# Editing an antibody against an Arm DNA-binding domain

The starting design is an antibody Fv set against an Arm DNA-binding domain-containing protein from Flavobacteriaceae. All structures and outcomes here are computed, not measured.

Target sequence: MQTSKTFSIIFFTRKSRSHVGKLSIYARITVNGKRSEISLKRSVLSKDWDRAKSRGRGYSNRTRVLNQYLHQSYNQLLDCQKQLLQEGKIVTAQSIKSRYLGEDDNHKILKELVSYHNSNMTSVLKFGTMKNY

Starting design: VH: QVQLVESGGGVVQPGRSLRLSCAASGFTFRKDDMHWVRQAPGKGLEWVAVISFNGFNKYYTDSVKGRFTISRDNSKNTLYLQMNTLRAEDTAVYYCARNYSDDDGDVSGELDVWGKGTTVTVSS VL: DIQMTQSPSSLSASVGDRVTITCRASQSIYSELNWYQQKPGKAPKLLIYAASNLQSGVPSRFSGSGSGTDFTLTISSLQPEDFATYYCQQGDTFPWTFGGGTKVEIK

In silico complex, binder last:
Amino acid sequence: MQTSKTFSIIFFTRKSRSHVGKLSIYARITVNGKRSEISLKRSVLSKDWDRAKSRGRGYSNRTRVLNQYLHQSYNQLLDCQKQLLQEGKIVTAQSIKSRYLGEDDNHKILKELVSYHNSNMTSVLKFGTMKNY
Amino acid sequence: QVQLVESGGGVVQPGRSLRLSCAASGFTFRKDDMHWVRQAPGKGLEWVAVISFNGFNKYYTDSVKGRFTISRDNSKNTLYLQMNTLRAEDTAVYYCARNYSDDDGDVSGELDVWGKGTTVTVSS
Amino acid sequence: DIQMTQSPSSLSASVGDRVTITCRASQSIYSELNWYQQKPGKAPKLLIYAASNLQSGVPSRFSGSGSGTDFTLTISSLQPEDFATYYCQQGDTFPWTFGGGTKVEIK
Repeated sequence: MQTSKTFSIIFFTRKSRSHVGKLSIYARITVNGKRSEISLKRSVLSKDWDRAKSRGRGYSNRTRVLNQYLHQSYNQLLDCQKQLLQEGKIVTAQSIKSRYLGEDDNHKILKELVSYHNSNMTSVLKFGTMKNY
Repeated sequence: QVQLVESGGGVVQPGRSLRLSCAASGFTFRKDDMHWVRQAPGKGLEWVAVISFNGFNKYYTDSVKGRFTISRDNSKNTLYLQMNTLRAEDTAVYYCARNYSDDDGDVSGELDVWGKGTTVTVSS
Repeated sequence: DIQMTQSPSSLSASVGDRVTITCRASQSIYSELNWYQQKPGKAPKLLIYAASNLQSGVPSRFSGSGSGTDFTLTISSLQPEDFATYYCQQGDTFPWTFGGGTKVEIK
């Protein structure tokens, strides 16, 4: 009998209450079947969201800026998980969320490193649902 | 009481630097994107820069790109604008402003709270 | 960048007049248009967000309409405290941009 650890980050949407025809964008972190969710504080027209790819659809400047933000957010969440592992801490959906929001003891150092990395990015990368162990 | 207070303005020569600060109180600063907007004497409003709620994402208007750096310290509830290589055309009142979002993270593109501004004058 | 063209640049009106200010975007911004009031020496104040929603604490004589590229701010009965400069702003796409402003003066 085998068991596996699961870790995934997906982007999903909910209808915006402020703007008809828009979707508010969230990240869902799942660790071993338990979830936490984070608002990314961004929205998108429902016609411009690609559910299958979990990203903005098309090539407009609006979509390019959104997809860059989503890519950076995904990498920031991965970096939170990696930092928790390196520190020997328990990795849970909640501990990753707390690190990402700067609500734990190490948030200052992590924010400085990720901000430097994001300021130097020059390429667009594809997104999707990923699982890590 | 929701409040934003800017500081750090002054009179400087071209090519010099200034750092503006914006102190926030009365709301959960770390949950909202923050912006700088400027207004040259007798002119209209010009959007300058934004920083995301967690500090990781930044965007600038073209005229300041490469010279200005927006930053925030969420533990101190403070927004900053580092302005390098100042030019005469940077002379303006600089406002910090909040992009409101609700408790569920629903957002819109409005600036609902503004500071009173701090004046930057670049002249020889 | 999205250009915001605001008309008129200035107007004179009397207390009680109906005042209409227009704002045109160079491409569709859907309903992502905000209106601000600014009095001399003061910071801007949000009036209308998402084209037509009245900000809390703003008198009901202010209203906004429009979508796509053409937007209107209306003051149904001008009051003495409404003499100010009004700005539209698109919040659809960075860089965000403002209209040139409309100065409303007493006749």

Numbering is sequential along each chain. Antibody residues are marked heavy or light; all others belong to the target.

CDR-H3 lies along the target's S16–H19 loop and reaches K41 and R42, where CDR-H1 also binds. CDR-H2 covers a helical surface including V65, Y69 and Y100, while the light chain meets K22, L45 and R62. This is the first working design, the running best on which edits are made.

## Design 1: heavy D33->E and F53->Y

What comes of lengthening a CDR-H1 acid and adding a hydroxyl in CDR-H2?

Result: It scores about level with the working design, which stays. Heavy E33 keeps the salt bridge to R42. Heavy Y53 still rests on K41, trading L40 for L101 and a hydrogen bond to the S39 backbone, while heavy N54 loses its bond to Y100. Gains and losses may cancel.

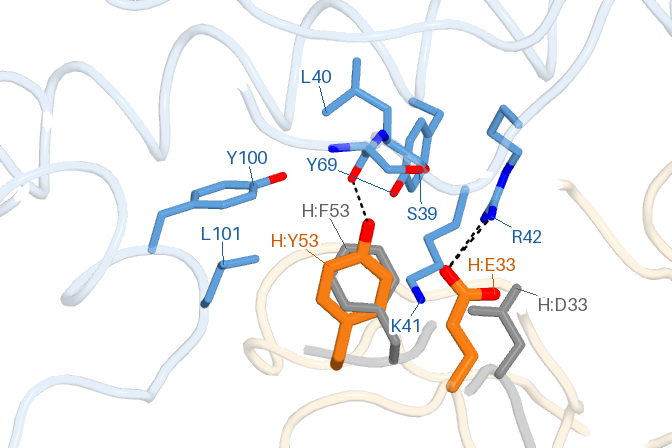
Heavy D33->E and F53->Y near R42, K41 and S39, with old side chains gray, new ones orange and target residues blue. The close-ups each come from a single predicted structure, whose polar contacts are dashed; the text goes by what most predictions agree on, which may be fewer bonds.

## Design 2: heavy G105->T and D106->Y

How do larger side chains fare in CDR-H3?

Result: The design is predicted to bind worse. Heavy G105 bonds to S39 through its backbone, and heavy D106 hydrogen-bonds to S16, S18, S24 and the target loop's backbone. The variant has no reliable pose, but a tyrosine probably cannot reproduce that compact polar network.

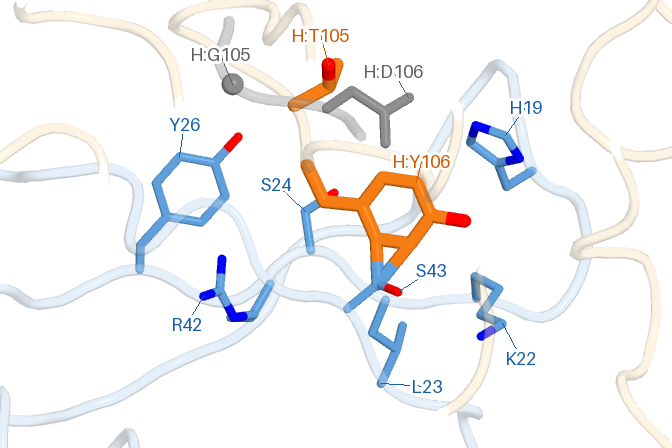
Heavy G105->T and D106->Y near H19, S24 and R42.

## Design 3: heavy Y59->W and light S28->Y

What happens with bigger rings in CDR-H2 and CDR-L1?

Result: This pair scores below the working design. Originally heavy Y59 lies against V65 and the light S28 backbone bonds to R62, both on a target helix. The variant cannot be placed with confidence, so the cause is unclear.

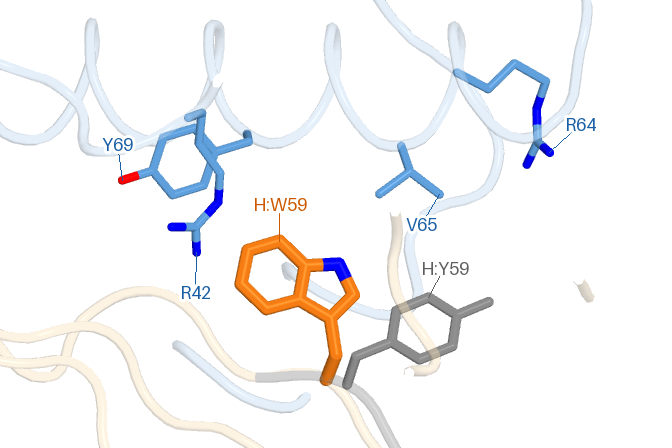
Heavy Y59->W near V65 and Y69.

## Design 4: heavy D33->G and light Y30->I

What follows from removing a CDR-H1 acid and making a CDR-L1 ring aliphatic?

Result: Predicted binding is far worse. The edits remove the salt bridge to R42 and the ring lying on L45 and R62, and no dependable pose emerges. Glycine cannot pair with arginine as aspartate and glutamate do, a plausible cause, though either edit could contribute.

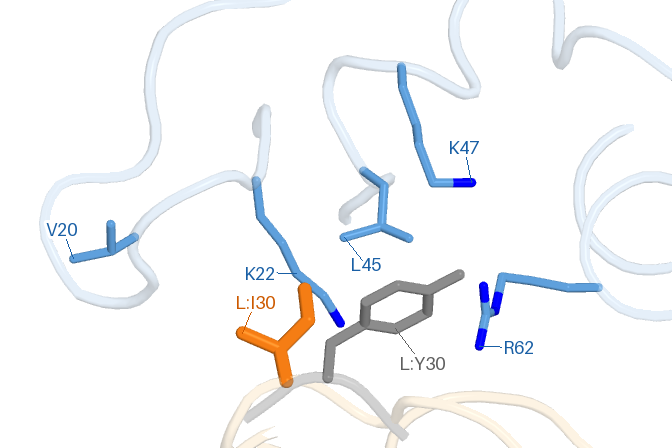
Light Y30->I near L45 and R62.

## Design 5: heavy Y59->G and D106->T

How does the interface respond to glycine in CDR-H2 and threonine in CDR-H3?

Result: The design scores far below the working design, and its placement is uncertain. Glycine has no side chain to cover V65. Threonine, like tyrosine before it, lacks the carboxylate that heavy D106 offers the target's serines and backbone. Both losses may matter.

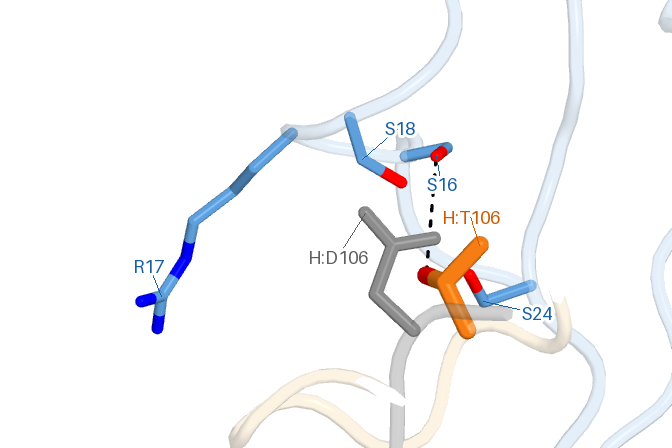
Heavy D106->T near S16, R17, S18 and S24.

## Design 6: heavy N57->F and light T93->Q

What do a ring in CDR-H2 and an amide in CDR-L3 bring?

Result: This design is predicted to bind far better and becomes the working design. Heavy N57 touched Y69 and hydrogen-bonded to Q72; the phenylalanine gives up that bond and spreads across V65, Q68 and Y69. Light Q93 stays against R62 and adds a hydrogen bond to N61.

Nearby, heavy Y59 gains a bond to R64 and the light F94 backbone one to N61, while CDR-H3 sheds some contacts. Covering the helix's nonpolar surface probably helps, but the edits share the credit.

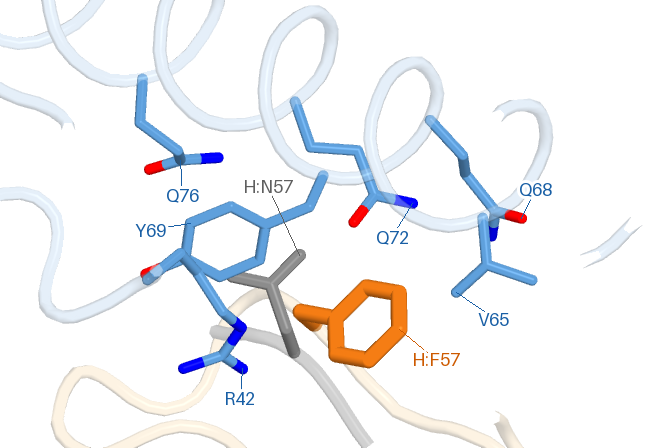
Heavy N57->F near V65, Q68, Y69 and Q72.

## Design 7: heavy F53->Q and F56->D

What if these CDR-H2 rings become polar?

Result: The variant falls far below the working design and has no trustworthy pose. Heavy F53 rests on K41, and heavy F56 on Q76 and Y100. An amide and an acid are likely poor substitutes for broad, nonpolar faces here.

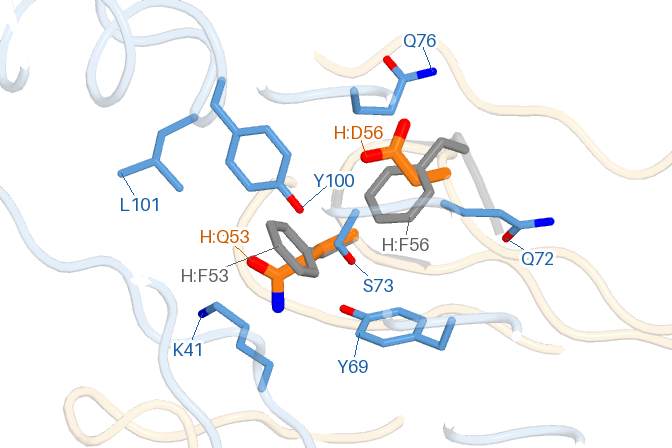
Heavy F53->Q and F56->D, laid onto the earlier design's pose, near K41, Q76 and Y100.

## Design 8: heavy F57->L and Y59->L

How does leucine compare with aromatic side chains in CDR-H2?

Result: The leucines score below the rings. Heavy L57 keeps Y69 but no longer reaches V65 or Q68. Heavy L59 keeps V65 without bonding to R64, and light Q93 loses N61. Hydrophobicity alone seems insufficient; the rings' reach and shape may count too.

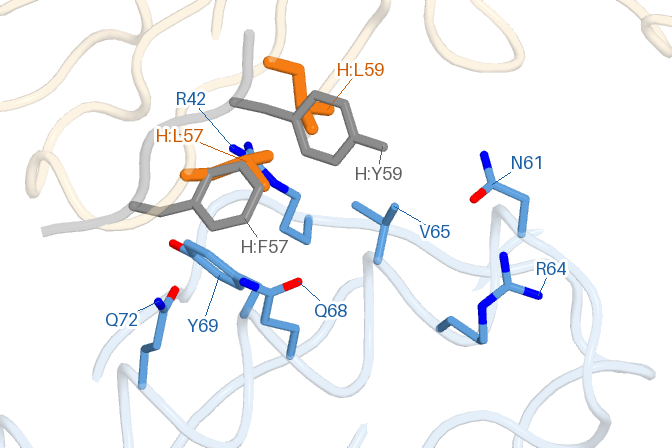
Heavy F57->L and Y59->L near V65, Q68 and Y69.

## Design 9: heavy K31->R and light Q93->T

What does arginine in CDR-H1 do alongside the original CDR-L3 threonine?

Result: Binding is predicted to be worse. Heavy K31 only grazes K41, whereas the arginine bonds to it through the backbone and forms a salt bridge with target E103. Light T93 hydrogen-bonds to R62 but loses N61, and heavy F53 replaces heavy F56 on Y100. The new salt bridge may not offset these shifts.

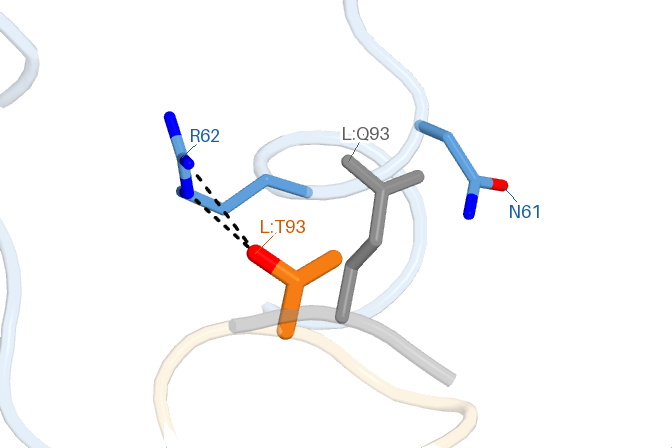
Light Q93->T near N61 and R62.

## Design 10: heavy F53->W and G105->L

What is the effect of added hydrophobic bulk in CDR-H2 and CDR-H3?

Result: The working design scores above this variant. Heavy W53 keeps K41, adds Y100 and L101, and hydrogen-bonds to Y69, but heavy F56 loses Y100. Heavy position 105 goes from brushing K41 to brushing R17. The tryptophan may displace its neighbour, or the loop may need glycine's flexibility.

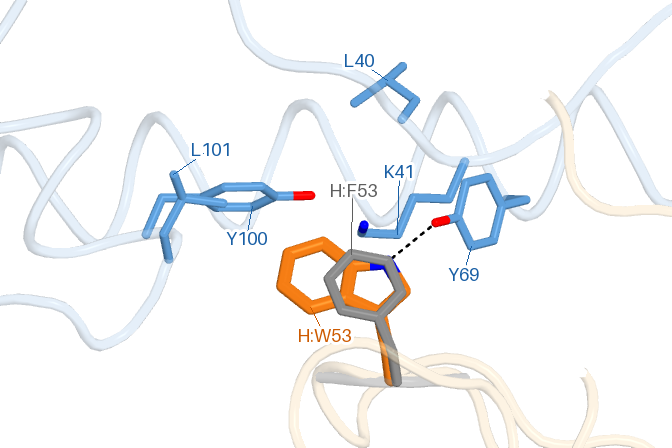
Heavy F53->W near K41, Y69, Y100 and L101.

## Design 11: heavy D102->E and light Y30->G

What about a longer CDR-H3 acid with glycine in CDR-L1?

Result: This combination is predicted to bind worse. Heavy D102 has only a faint contact with S18, while light Y30 lies on L45, K47 and R62 and hydrogen-bonds to K47. Neither replacement holds a steady contact, so leaving that patch uncovered may be part of the cost.

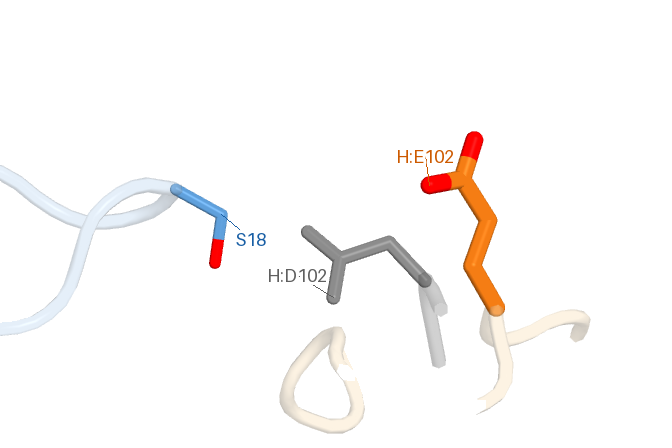
Heavy D102->E near S18.

## Design 12: light Y30->E and D92->N

What happens when a negative charge moves from CDR-L3 to CDR-L1?

Result: The design scores below the working design. Light E30 keeps L45 and takes over the salt bridge to R62, but loses K47 and sits near the like-charged D48. Light N92 meets R62 through packing and a backbone bond, and light Q93 loses N61. The acid seems better placed in CDR-L3.

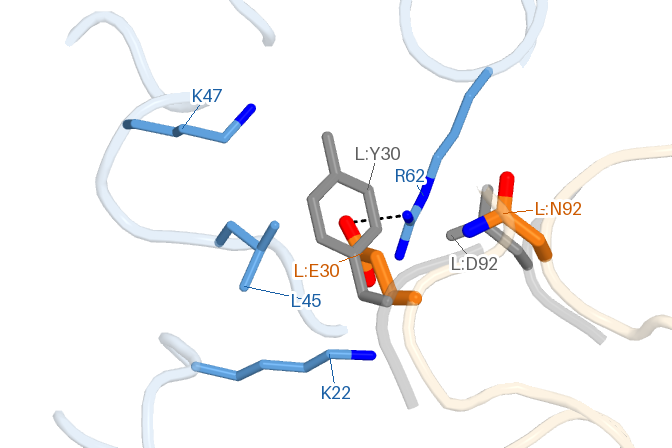
Light Y30->E and D92->N near L45, K47 and R62.

## Design 13: heavy D33->K and N54->D

How do a reversed charge in CDR-H1 and a new acid in CDR-H2 fare?

Result: The prediction is for far worse binding. Heavy D54 preserves the hydrogen bond to Y100, but heavy K33 loses the R42 salt bridge and merely skims K41. The pose shifts. Putting a positive charge beside these basic residues is the likelier cause.

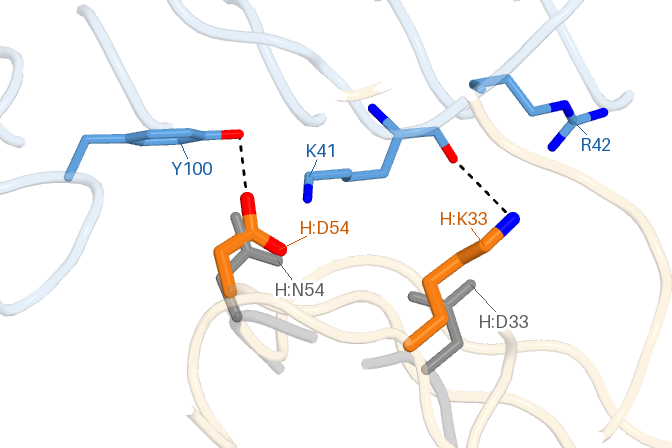
Heavy D33->K and N54->D near K41, R42 and Y100.

## Design 14: heavy D103->E and light Y30->N

What comes of extending another CDR-H3 acid, with an amide in CDR-L1?

Result: It scores above the working design and takes its place. Heavy D103 had no stable contact, whereas heavy E103 makes backbone hydrogen bonds to R17 and S18. Light N30 gives up the tyrosine's hold on K47 and only lightly touches L45 and R62, so that ring is dispensable here. Heavy Y59 also loses R64. A better-seated CDR-H3 may explain the gain, though neither edit is tested alone.

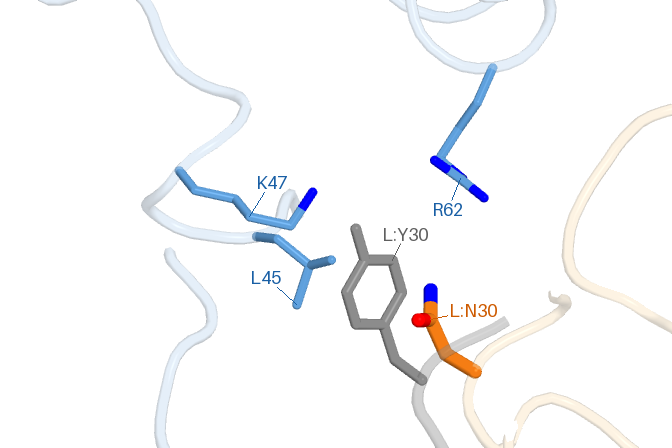
Light Y30->N near L45, K47 and R62.

## Design 15: heavy E103->D and light D92->S

What follows from restoring the CDR-H3 aspartate and placing serine in CDR-L3?

Result: This variant is predicted to bind far worse. Heavy D103 loses R17 and S18, and neighbouring heavy D102 and D104 lose contacts with the same target loop. Light S92 hydrogen-bonds to R62 instead of pairing charges with it. The pose shifts, and light E32 picks up R62. Weakening both sites probably adds up.

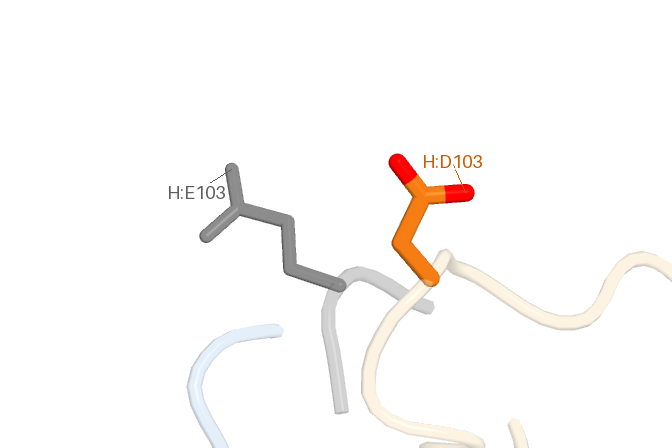
Heavy E103->D, with the old binder laid onto the new pose and no target residue close enough to draw.

## Design 16: light S28->K and Q93->K

How do lysines fare in CDR-L1 and CDR-L3?

Result: They score far below the working design. Light S28 sits at the edge of R62, and light Q93 rests against it. The variant's pose is unresolved, but repulsion from that arginine is a reasonable inference.

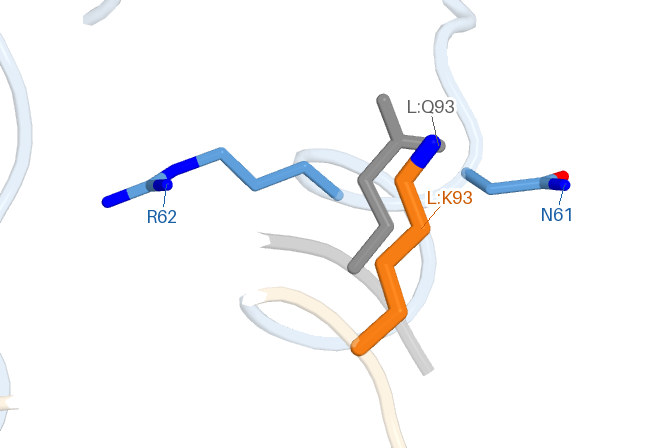
Light Q93->K near N61 and R62.

## The final design

The best overall is design 14, carrying heavy N57->F and D103->E with light Y30->N and T93->Q. It is predicted to bind far better than the start, with a confidently modelled interface.

Final design: VH: QVQLVESGGGVVQPGRSLRLSCAASGFTFRKDDMHWVRQAPGKGLEWVAVISFNGFFKYYTDSVKGRFTISRDNSKNTLYLQMNTLRAEDTAVYYCARNYSDEDGDVSGELDVWGKGTTVTVSS VL: DIQMTQSPSSLSASVGDRVTITCRASQSINSELNWYQQKPGKAPKLLIYAASNLQSGVPSRFSGSGSGTDFTLTISSLQPEDFATYYCQQGDQFPWTFGGGTKVEIK

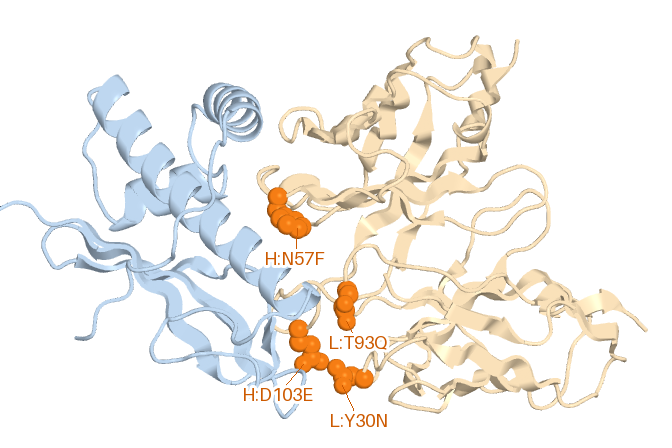
The final complex, with the target pale blue, the binder pale orange and side chains that differ from the start as orange spheres.

## What this target wants from a binder

Because edits come in pairs, each position's role is inferred. The predictions favor acids facing the target's basic residues: aspartate or glutamate at heavy 33 for R42, and light D92 for R62. The unedited light E32 and heavy D104 likewise pair with K22 and R17. In CDR-H3, they favor heavy E103 along the target's S16–S18 loop, a flexible heavy G105, and heavy D106, which finally bonds to S24 and the R42 backbone.

They also favor aromatic rings in CDR-H2: heavy F57 and Y59 on the V65 helix, heavy F56 on Q76 and Y100, and phenylalanine or tyrosine at heavy 53 on K41. Neutral amides appear to suit light 93 and light 30 near R62.

The predictions argue against lysines near R42 or R62, acids near D48, and shrinking the CDR-H2 rings or swapping them for polar groups. Designs with tryptophan there also score lower, so extra bulk and extra contacts do not guarantee better predicted binding.